# A minibinder against a CinA C-terminal domain-containing protein

The target is a CinA C-terminal domain-containing protein from Bacillota.

Target sequence: MNNAEQLVDVLTRKGLTLGSVESFTGGLFAKKITDVSGASKCFVGALVTYSTELKIKLLGIDKDFIEDNGVVSWGVAQQMAIKGKKVLGTDICVSFTGNAGPNVCPGEASVGEVYMGIFYDNKIWAIPLKLDYDREKVREVAVNSVIDALLSIIGK

Starting binder sequence: QKLKMFEFDLKNFDWEKEIEIYRENPKAVIEFLKSLSKKRLREILKTSPKADPELIKLVKKIAKEKRQ

The predicted pose of the binder on its target:
């Protein structure tokens, strides 16, 4: 049983619901979870807030907060998970923001700089990574890291 | 087992735990504190330890800079 299958199994047995808010991962977390037969028993859905405007418009994240911290930051990852949990109405919400590359604009996050959040039971976990991979591998490692983190947090 | 991640409790602020995280990754604590309301930061300050002026000074600075 792979880690996504284990996660769906443990969430279902515990009666916990899961949602996600993705940016650079483009829906990959949602896809990985929904590849599991029976995922609808725990997975509610996702928002792909790919642009900064959608993070503000759909989640209500303060524009000044994003400007002060940068859109690729732990702070924005935290707000995506917190606001996403409320919007999706789930027990758990995970978030992904980062620069998968290959391009970087001056003053923006470096290639491979990614931040993930997990919000559950009034606690927020931050997972900052700096990854030296191509674009697709950065996205895959980020998604797998959150699945592993959830299994560690929730238990078996 | 455990992944390298930083845990923050939005409801129950623990100064000793936050000081430990601050030593390892100041940016994580700064960004967490900036995500809190001015009111919440003032509540946190009411329980601050007197022996750690650097983190207390940071929380005061962030609270002062936030809008109502």
């Amino acid at each position: 049983m792979n880690n996504a299958e284990q996660l769906v199994d443990v969430l279902t047995r515990k009666g916990l619901t899961l949602g996600s808010v993705e940016s650079f991962t483009g829906g990959l977390f949602a896809k990985k979870i929904t590849d599991v037969s029976g995922a609808s028993k725990c997975f509610v859905g996702a928002l792909v807030t790919y642009s900064t405007e959608l993070k503000i418009k759909l989640l209500g994240i303060d524009k000044d907060f994003i400007e002060d911290n940068g859109v690729v930051s732990w702070g924005v990852a935290q707000q995506m998970a917190i606001k996403g949990k409320k919007v999706l109405g789930t027990d758990i919400c995970v978030s992904f923001t980062g620069n998968a590359g290959p391009n970087v604009c001056p003053g923006e996050a470096s290639v491979g700089e990614v931040y993930m959040g997990i919000f559950y039971d009034n606690k927020i976990w931050a997972i900052p990574l700096k990854l030296d991979y191509d674009r697709e591998k950065v996205r895959e490692v980020a998604v797998n890291s959150v699945i592993d983190a959830l299994l560690s947090i929730i238990g078996k | 087992q455990k992944l390298k991640m930083f845990e923050f409790d939005l409801k129950n602020f623990d100064w000793e735990k936050e000081i430990e995280i601050y030593r390892e990754n100041p940016k994580a604590v700064i960004e967490f504190l900036k995500s809190l309301s001015k009111k919440r930061l003032r509540e946190i300050l009411k329980t601050s330890p007197k022996a750690d002026p650097e983190l207390i000074k940071l929380v005061k600075k962030i609270a002062k800079e936030k809008r109502q």

Every structure here, and every rise, fall or lack of change in binding, is a computational estimate rather than a measurement.

## The binder's strand and its surroundings

Carrying leucine in place of Phe8, the binder probably binds more weakly than the starting design, which is the current lead. Phe8 sits in the binder's strand, where it shares a backbone hydrogen bond with target Ile124 and packs against that residue. The variant cannot be placed reliably on the target, so its contacts are unknown. In this setting, the smaller leucine may supply too little packing surface.

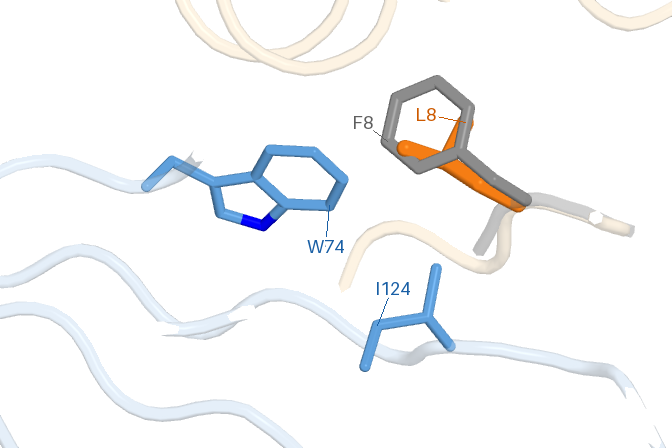
Leucine (orange) in place of binder Phe8 (gray), with target Trp74 and Ile124 in blue. These views use one predicted model apiece and draw its polar contacts as dashes; only those that persist from model to model count as bonds in the text.

According to the prediction, arginine in place of Leu3 together with alanine in place of Phe32 makes the binder much worse at holding the target. Leu3, in the binder's N-terminal loop, rests on target Ser145 and Ala149, while Phe32, in its second helix, only grazes target Gln78. No dependable binding arrangement emerges. Adding charge at a largely nonpolar contact and removing an aromatic ring could each be costly, but their effects cannot be separated.

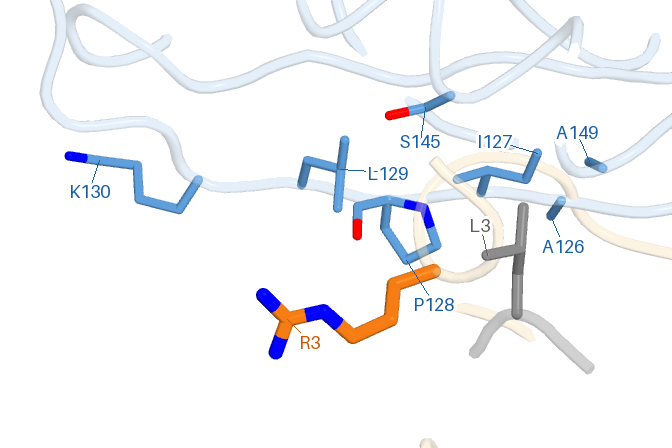
Arginine in place of binder Leu3, overlaid on the earlier pose, with target residues including Ile127, Leu129, Ser145 and Ala149.

Against the current lead, glutamine in place of Leu10 is predicted to leave a poorer binder. Just beyond the binder's strand, Leu10 nestles against target Ile82, Phe119, Asn122 and Ile124. Glutamine keeps the backbone hydrogen bond to Asn122 but packs only against Phe119. A polar amide seems ill suited to this mostly hydrophobic patch, and a new backbone hydrogen bond from binder Ser35 to target Gln79 apparently does not compensate.

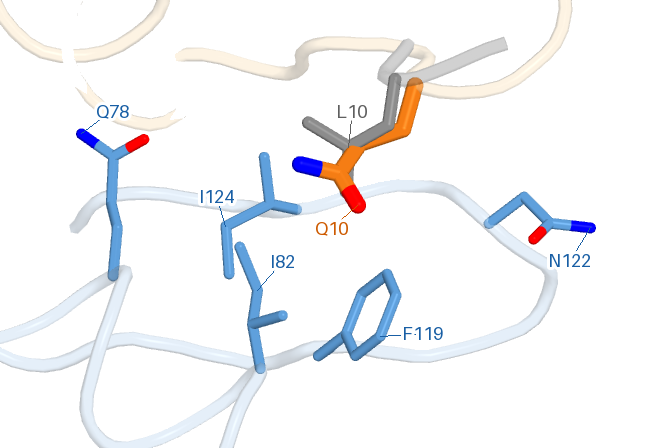
Glutamine in place of binder Leu10, with target Gln78, Ile82, Phe119, Asn122 and Ile124.

If leucine were put in place of Asp9, binding would probably be severely compromised. Asp9, in the binder's strand, lies against target Lys123, and the variant has no trustworthy modelled position. Although the aspartate forms no salt bridge, its negative charge may suit the neighbouring lysine in a way that leucine cannot. The starting design remains the current lead.

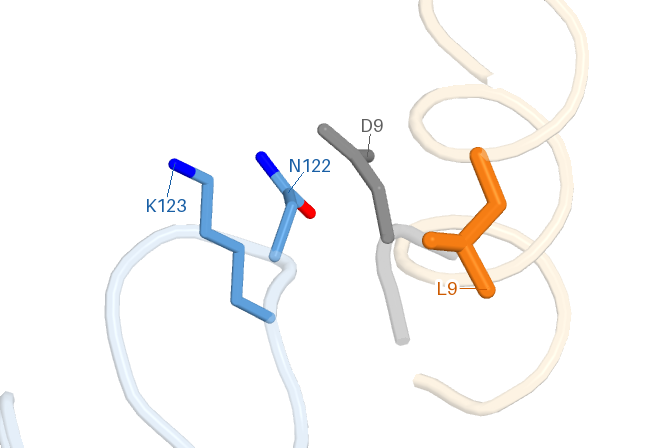
Leucine in place of binder Asp9, overlaid on the earlier pose, with target Asn122 and Lys123.

## The binder's second helix

Tryptophan in place of Glu31 on the binder: predicted binding is about level with the current lead. The glutamate hydrogen-bonds to the backbone of target Trp74 and Gly75 and leans on Trp74. Tryptophan gives up those bonds and packs against target Asn69 and Trp74, while binder Arg67 gains a salt bridge to target Asp68. The gains may roughly offset the losses, and the substitution is not kept.

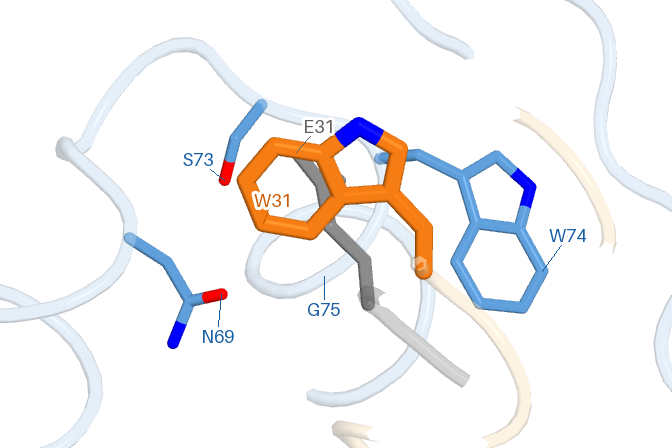
Tryptophan in place of binder Glu31, with target Asn69, Ser73, Trp74 and Gly75.

With isoleucine in place of Phe32, the binder is expected to hold the target more loosely than the current lead does. Where phenylalanine just brushes target Gln78, isoleucine packs against both Gln78 and Ile124. Binder Glu31 also gains contact with target Gly75, but binder Glu7 loses its hydrogen bond to target Trp125. These changes do not clearly explain the decline. One possibility is that a β-branched side chain fits this helix less well.

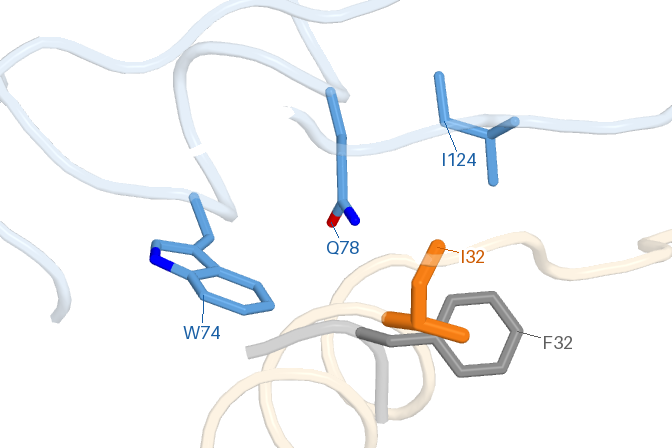
Isoleucine in place of binder Phe32, with target Trp74, Gln78 and Ile124.

## The strand and the N-terminal loop

Carrying serine in place of Glu7, the binder probably binds much as the current lead does. From the binder's strand, Glu7 packs against target Lys123 and Trp125, forming a salt bridge with the first and a hydrogen bond with the second. Serine retains only the packing on Trp125. Those polar interactions may add little overall, as often happens where water competes for them. Glu7 stays.

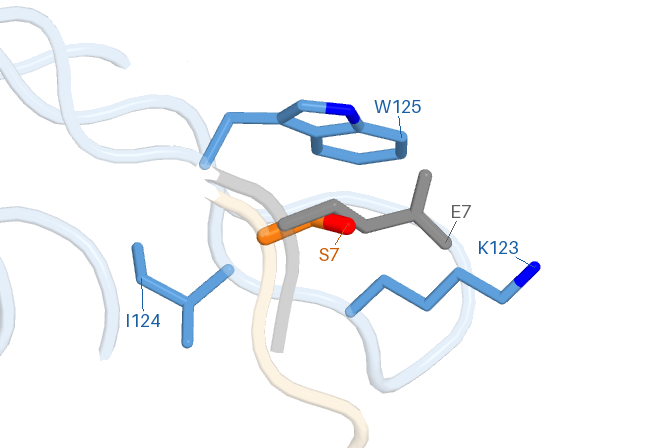
Serine in place of binder Glu7, with target Lys123, Ile124 and Trp125.

According to the prediction, tryptophan in place of Phe6 plus tyrosine in place of Phe8 makes the binder worse at holding the target. The two phenylalanines pair through their backbones with target Ala126 and Ile124, and pack against Pro128 and Ile124, respectively. The variant's placement is uncertain. Both replacements are larger and add a polar group, which might disturb the strand pairing, though neither can be blamed individually.

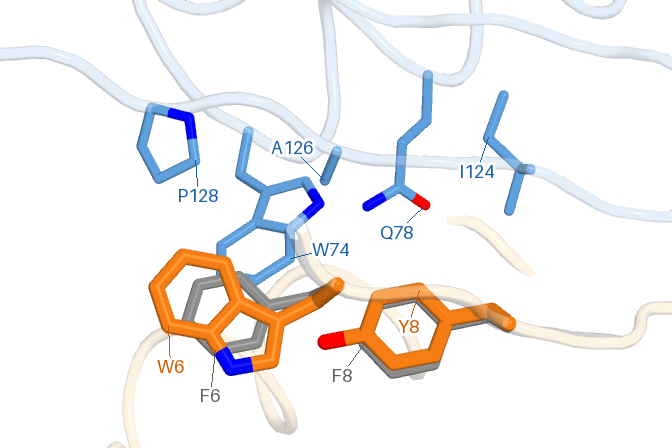
Tryptophan in place of binder Phe6 and tyrosine in place of Phe8, with target Trp74, Gln78, Ile124, Ala126 and Pro128.

Against the current lead, isoleucine in place of Lys2 is predicted to leave binding essentially unchanged. Neither side chain makes lasting contact with the target from this spot near the binder's N-terminus, which plausibly explains why trading charge for hydrophobicity matters so little. The substitution is not carried forward.

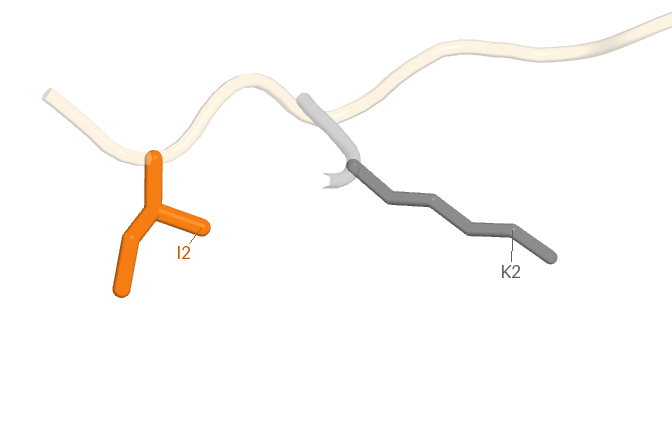
Isoleucine in place of binder Lys2, with the old binder overlaid on the new pose and no target residue near enough to draw.

If leucine were put in place of Asp9 and proline in place of Leu10, binding would probably be badly compromised. In the current lead, Asp9 touches target Lys123, while Leu10 covers the patch around target Phe119 and shares a backbone hydrogen bond with Asn122. The variant yields no reliable complex. Proline restricts the backbone and lacks an amide hydrogen, so it could disrupt this pairing. However, the Asp9 substitution is already very damaging alone, leaving proline's share unknown.

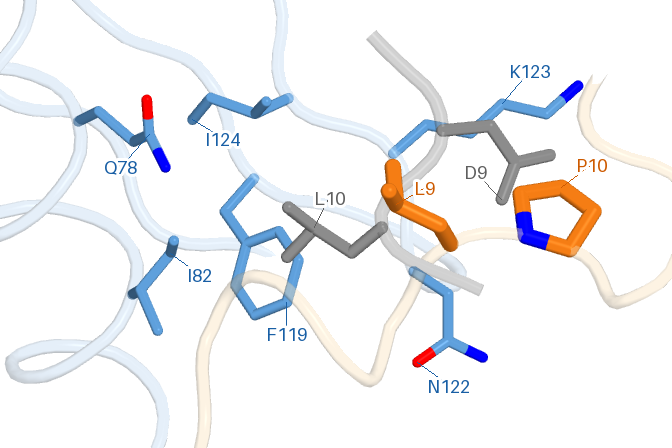
Leucine in place of binder Asp9 and proline in place of Leu10, overlaid on the earlier pose, with target residues including Ile82, Phe119, Asn122 and Lys123.

Tyrosine in place of Leu3 and lysine in place of Phe6 on the binder: predicted binding is sharply down against the current lead. Before the change, Leu3 meets the target helix at Ser145 and Ala149, and Phe6 pairs with target Ala126 while resting on Pro128. Afterwards, the binder's position is unresolved. Extra bulk at position 3, a charge replacing the ring at position 6, or both could be responsible.

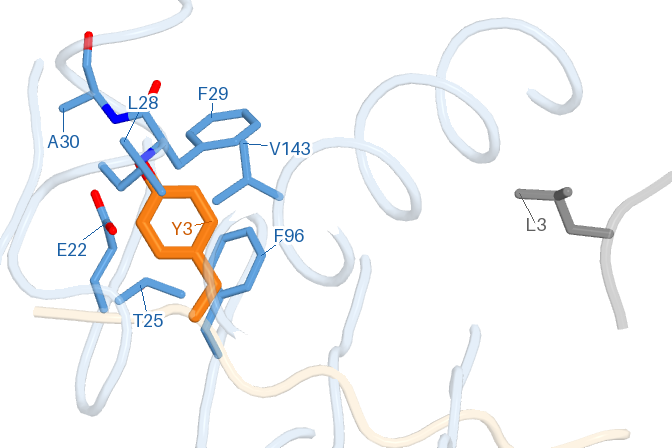
Tyrosine in place of binder Leu3, overlaid on the earlier pose, with target residues including Leu28, Phe29, Phe96 and Val143.

## The loops flanking the second helix

With lysine in place of Ser37, the binder is expected to hold the target more tightly than the current lead does. This binder loop position has no persistent target contact before or after, so the contacts do not explain the gain. An effect on loop shape or longer-range electrostatics is conceivable. This variant becomes the current lead.

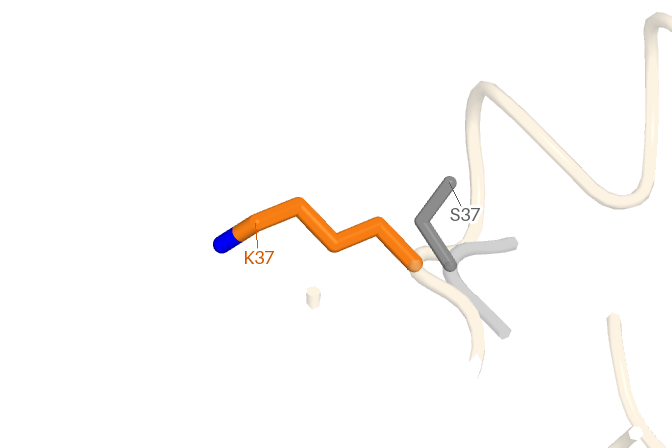
Lysine in place of binder Ser37, with no target residue near enough to draw.

Carrying glutamate in place of Asn25, the binder probably binds far more strongly than the current lead. Both residues lie against target Trp74 from a binder loop, and elsewhere binder Met5 loses contact with target Ala149. Nothing in these contacts accounts for so large a gain. The added negative charge might stabilize the start of the binder's second helix. Glu25 joins Lys37 in the current lead.

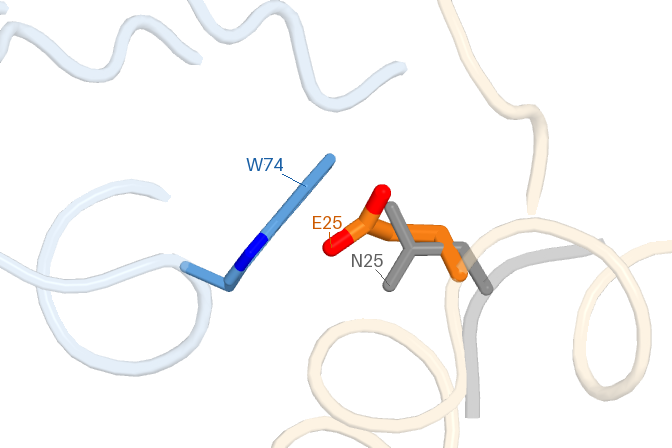
Glutamate in place of binder Asn25, with target Trp74.

## The strand and helix at the target surface

According to the prediction, aspartate in place of Glu7 makes the binder much worse at holding the target. The shorter acid still touches target Trp125 but loses the hydrogen bond to it, along with the salt bridge and packing at target Lys123. Binder Phe6 also loses contact with target Pro128. Serine gives up the same Glu7 interactions without penalty in the earlier lead, so their loss is an incomplete explanation. Aspartate's low preference for strands, or its charge held close to the backbone, may matter more. Glu7 is retained.

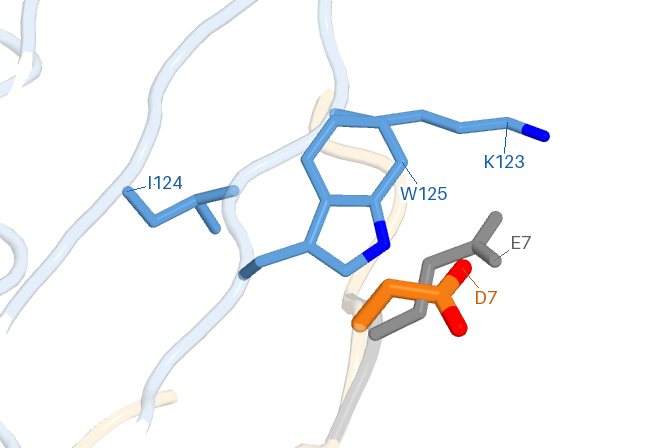
Aspartate in place of binder Glu7, with target Lys123, Ile124 and Trp125.

Against the current lead, tyrosine in place of Phe6 combined with glycine in place of Ser35 is predicted to give a better binder. In that lead, Phe6 packs against target Trp74 and Pro128. Tyrosine lets go of Pro128 but keeps Trp74 and the backbone bond to target Ala126. In the binder's helix, Ser35 rests on target Phe65 and Gln79, which glycine only skims, and Glu31 gains contact with target Gly75. The helix may settle differently, but neither substitution can take the credit alone. Both enter the current lead.

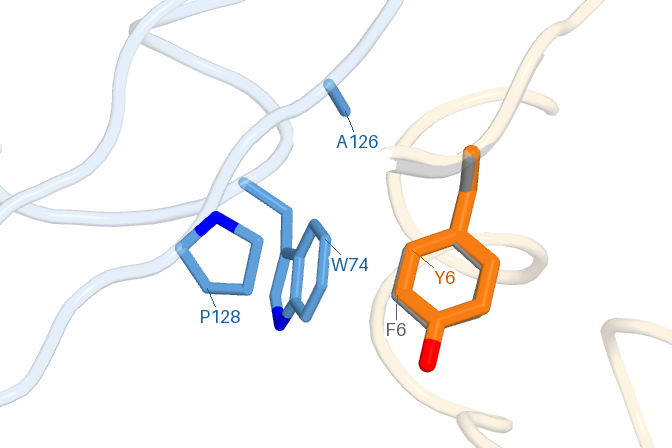
Tyrosine in place of binder Phe6, with target Trp74, Ala126 and Pro128.

If leucine were put in place of Phe8 and glutamine in place of Glu31, binding would probably be little affected. Leucine preserves the backbone bond and packing with target Ile124. Glutamine maintains the contacts with target Asn69, Trp74 and Gly75 and adds a hydrogen bond to Ser73. Binder Tyr6 also picks up target Pro128, and binder Ala28 makes a backbone hydrogen bond to target Gln78. Since Leu8 alone is unfavorable in the starting design, either glutamine or the intervening substitutions may cushion it here. The pair is not adopted.

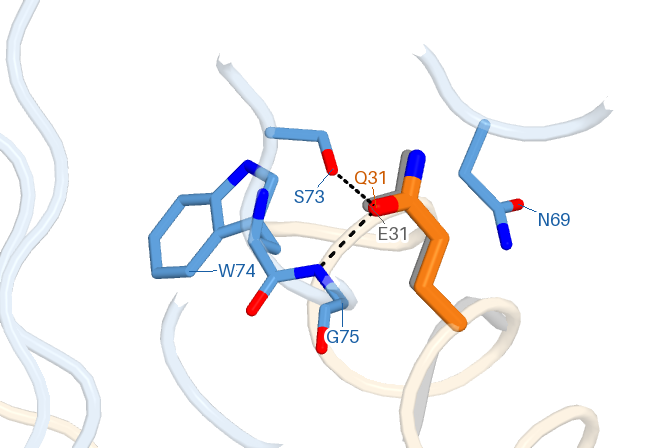
Glutamine in place of binder Glu31, with target Asn69, Ser73, Trp74 and Gly75.

## The interface as a whole

The best design carries tyrosine in place of Phe6, glutamate in place of Asn25, glycine in place of Ser35 and lysine in place of Ser37. It is predicted to bind far better than the starting design, and its interface is modelled with confidence.

Final binder sequence: QKLKMYEFDLKNFDWEKEIEIYREEPKAVIEFLKGLKKKRLREILKTSPKADPELIKLVKKIAKEKRQ

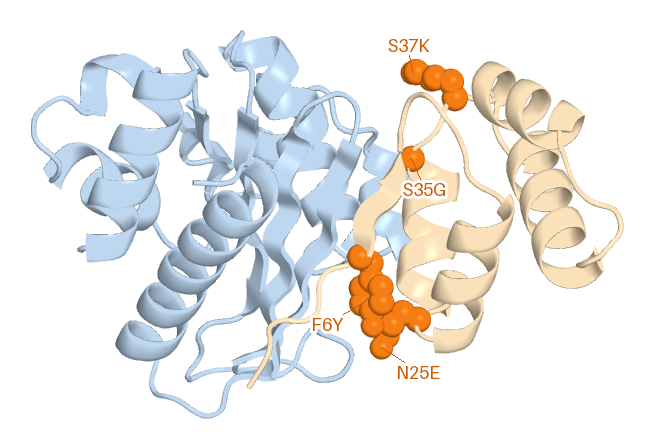
The final complex, with the target in pale blue, the binder in pale orange and side chains that differ from the start as orange spheres.

The predictions favor a binder whose backbone at positions 6, 8 and 10 pairs with target Ala126, Ile124 and Asn122, with hydrophobic side chains at both ends. Binder Leu10 covers target Ile82 and Phe119, while binder Leu3 and Met5 gather around target Ile127. Between them, the preferred residues are tyrosine or phenylalanine at 6, glutamate or serine at 7, phenylalanine at 8 and aspartate at 9. Leucine at 8 is tolerated only alongside other changes.

The other main contact area centres on target Trp74, which meets binder Tyr6, Glu25, Ala28 and Glu31. The predictions favor glutamate at 25 and phenylalanine at 32, while position 31 accepts tryptophan or, in combination, glutamine. They also favor lysine at 37, despite its lack of steady contact, and glycine at 35 when paired with Tyr6.

They argue against glutamine at 10, leucine at 9, aspartate at 7 and isoleucine at 32, and against the tested pairs that put a positive charge at 3 or 6 or enlarge both strand aromatics. Extra contacts alone are an unreliable guide to better predicted binding at this site.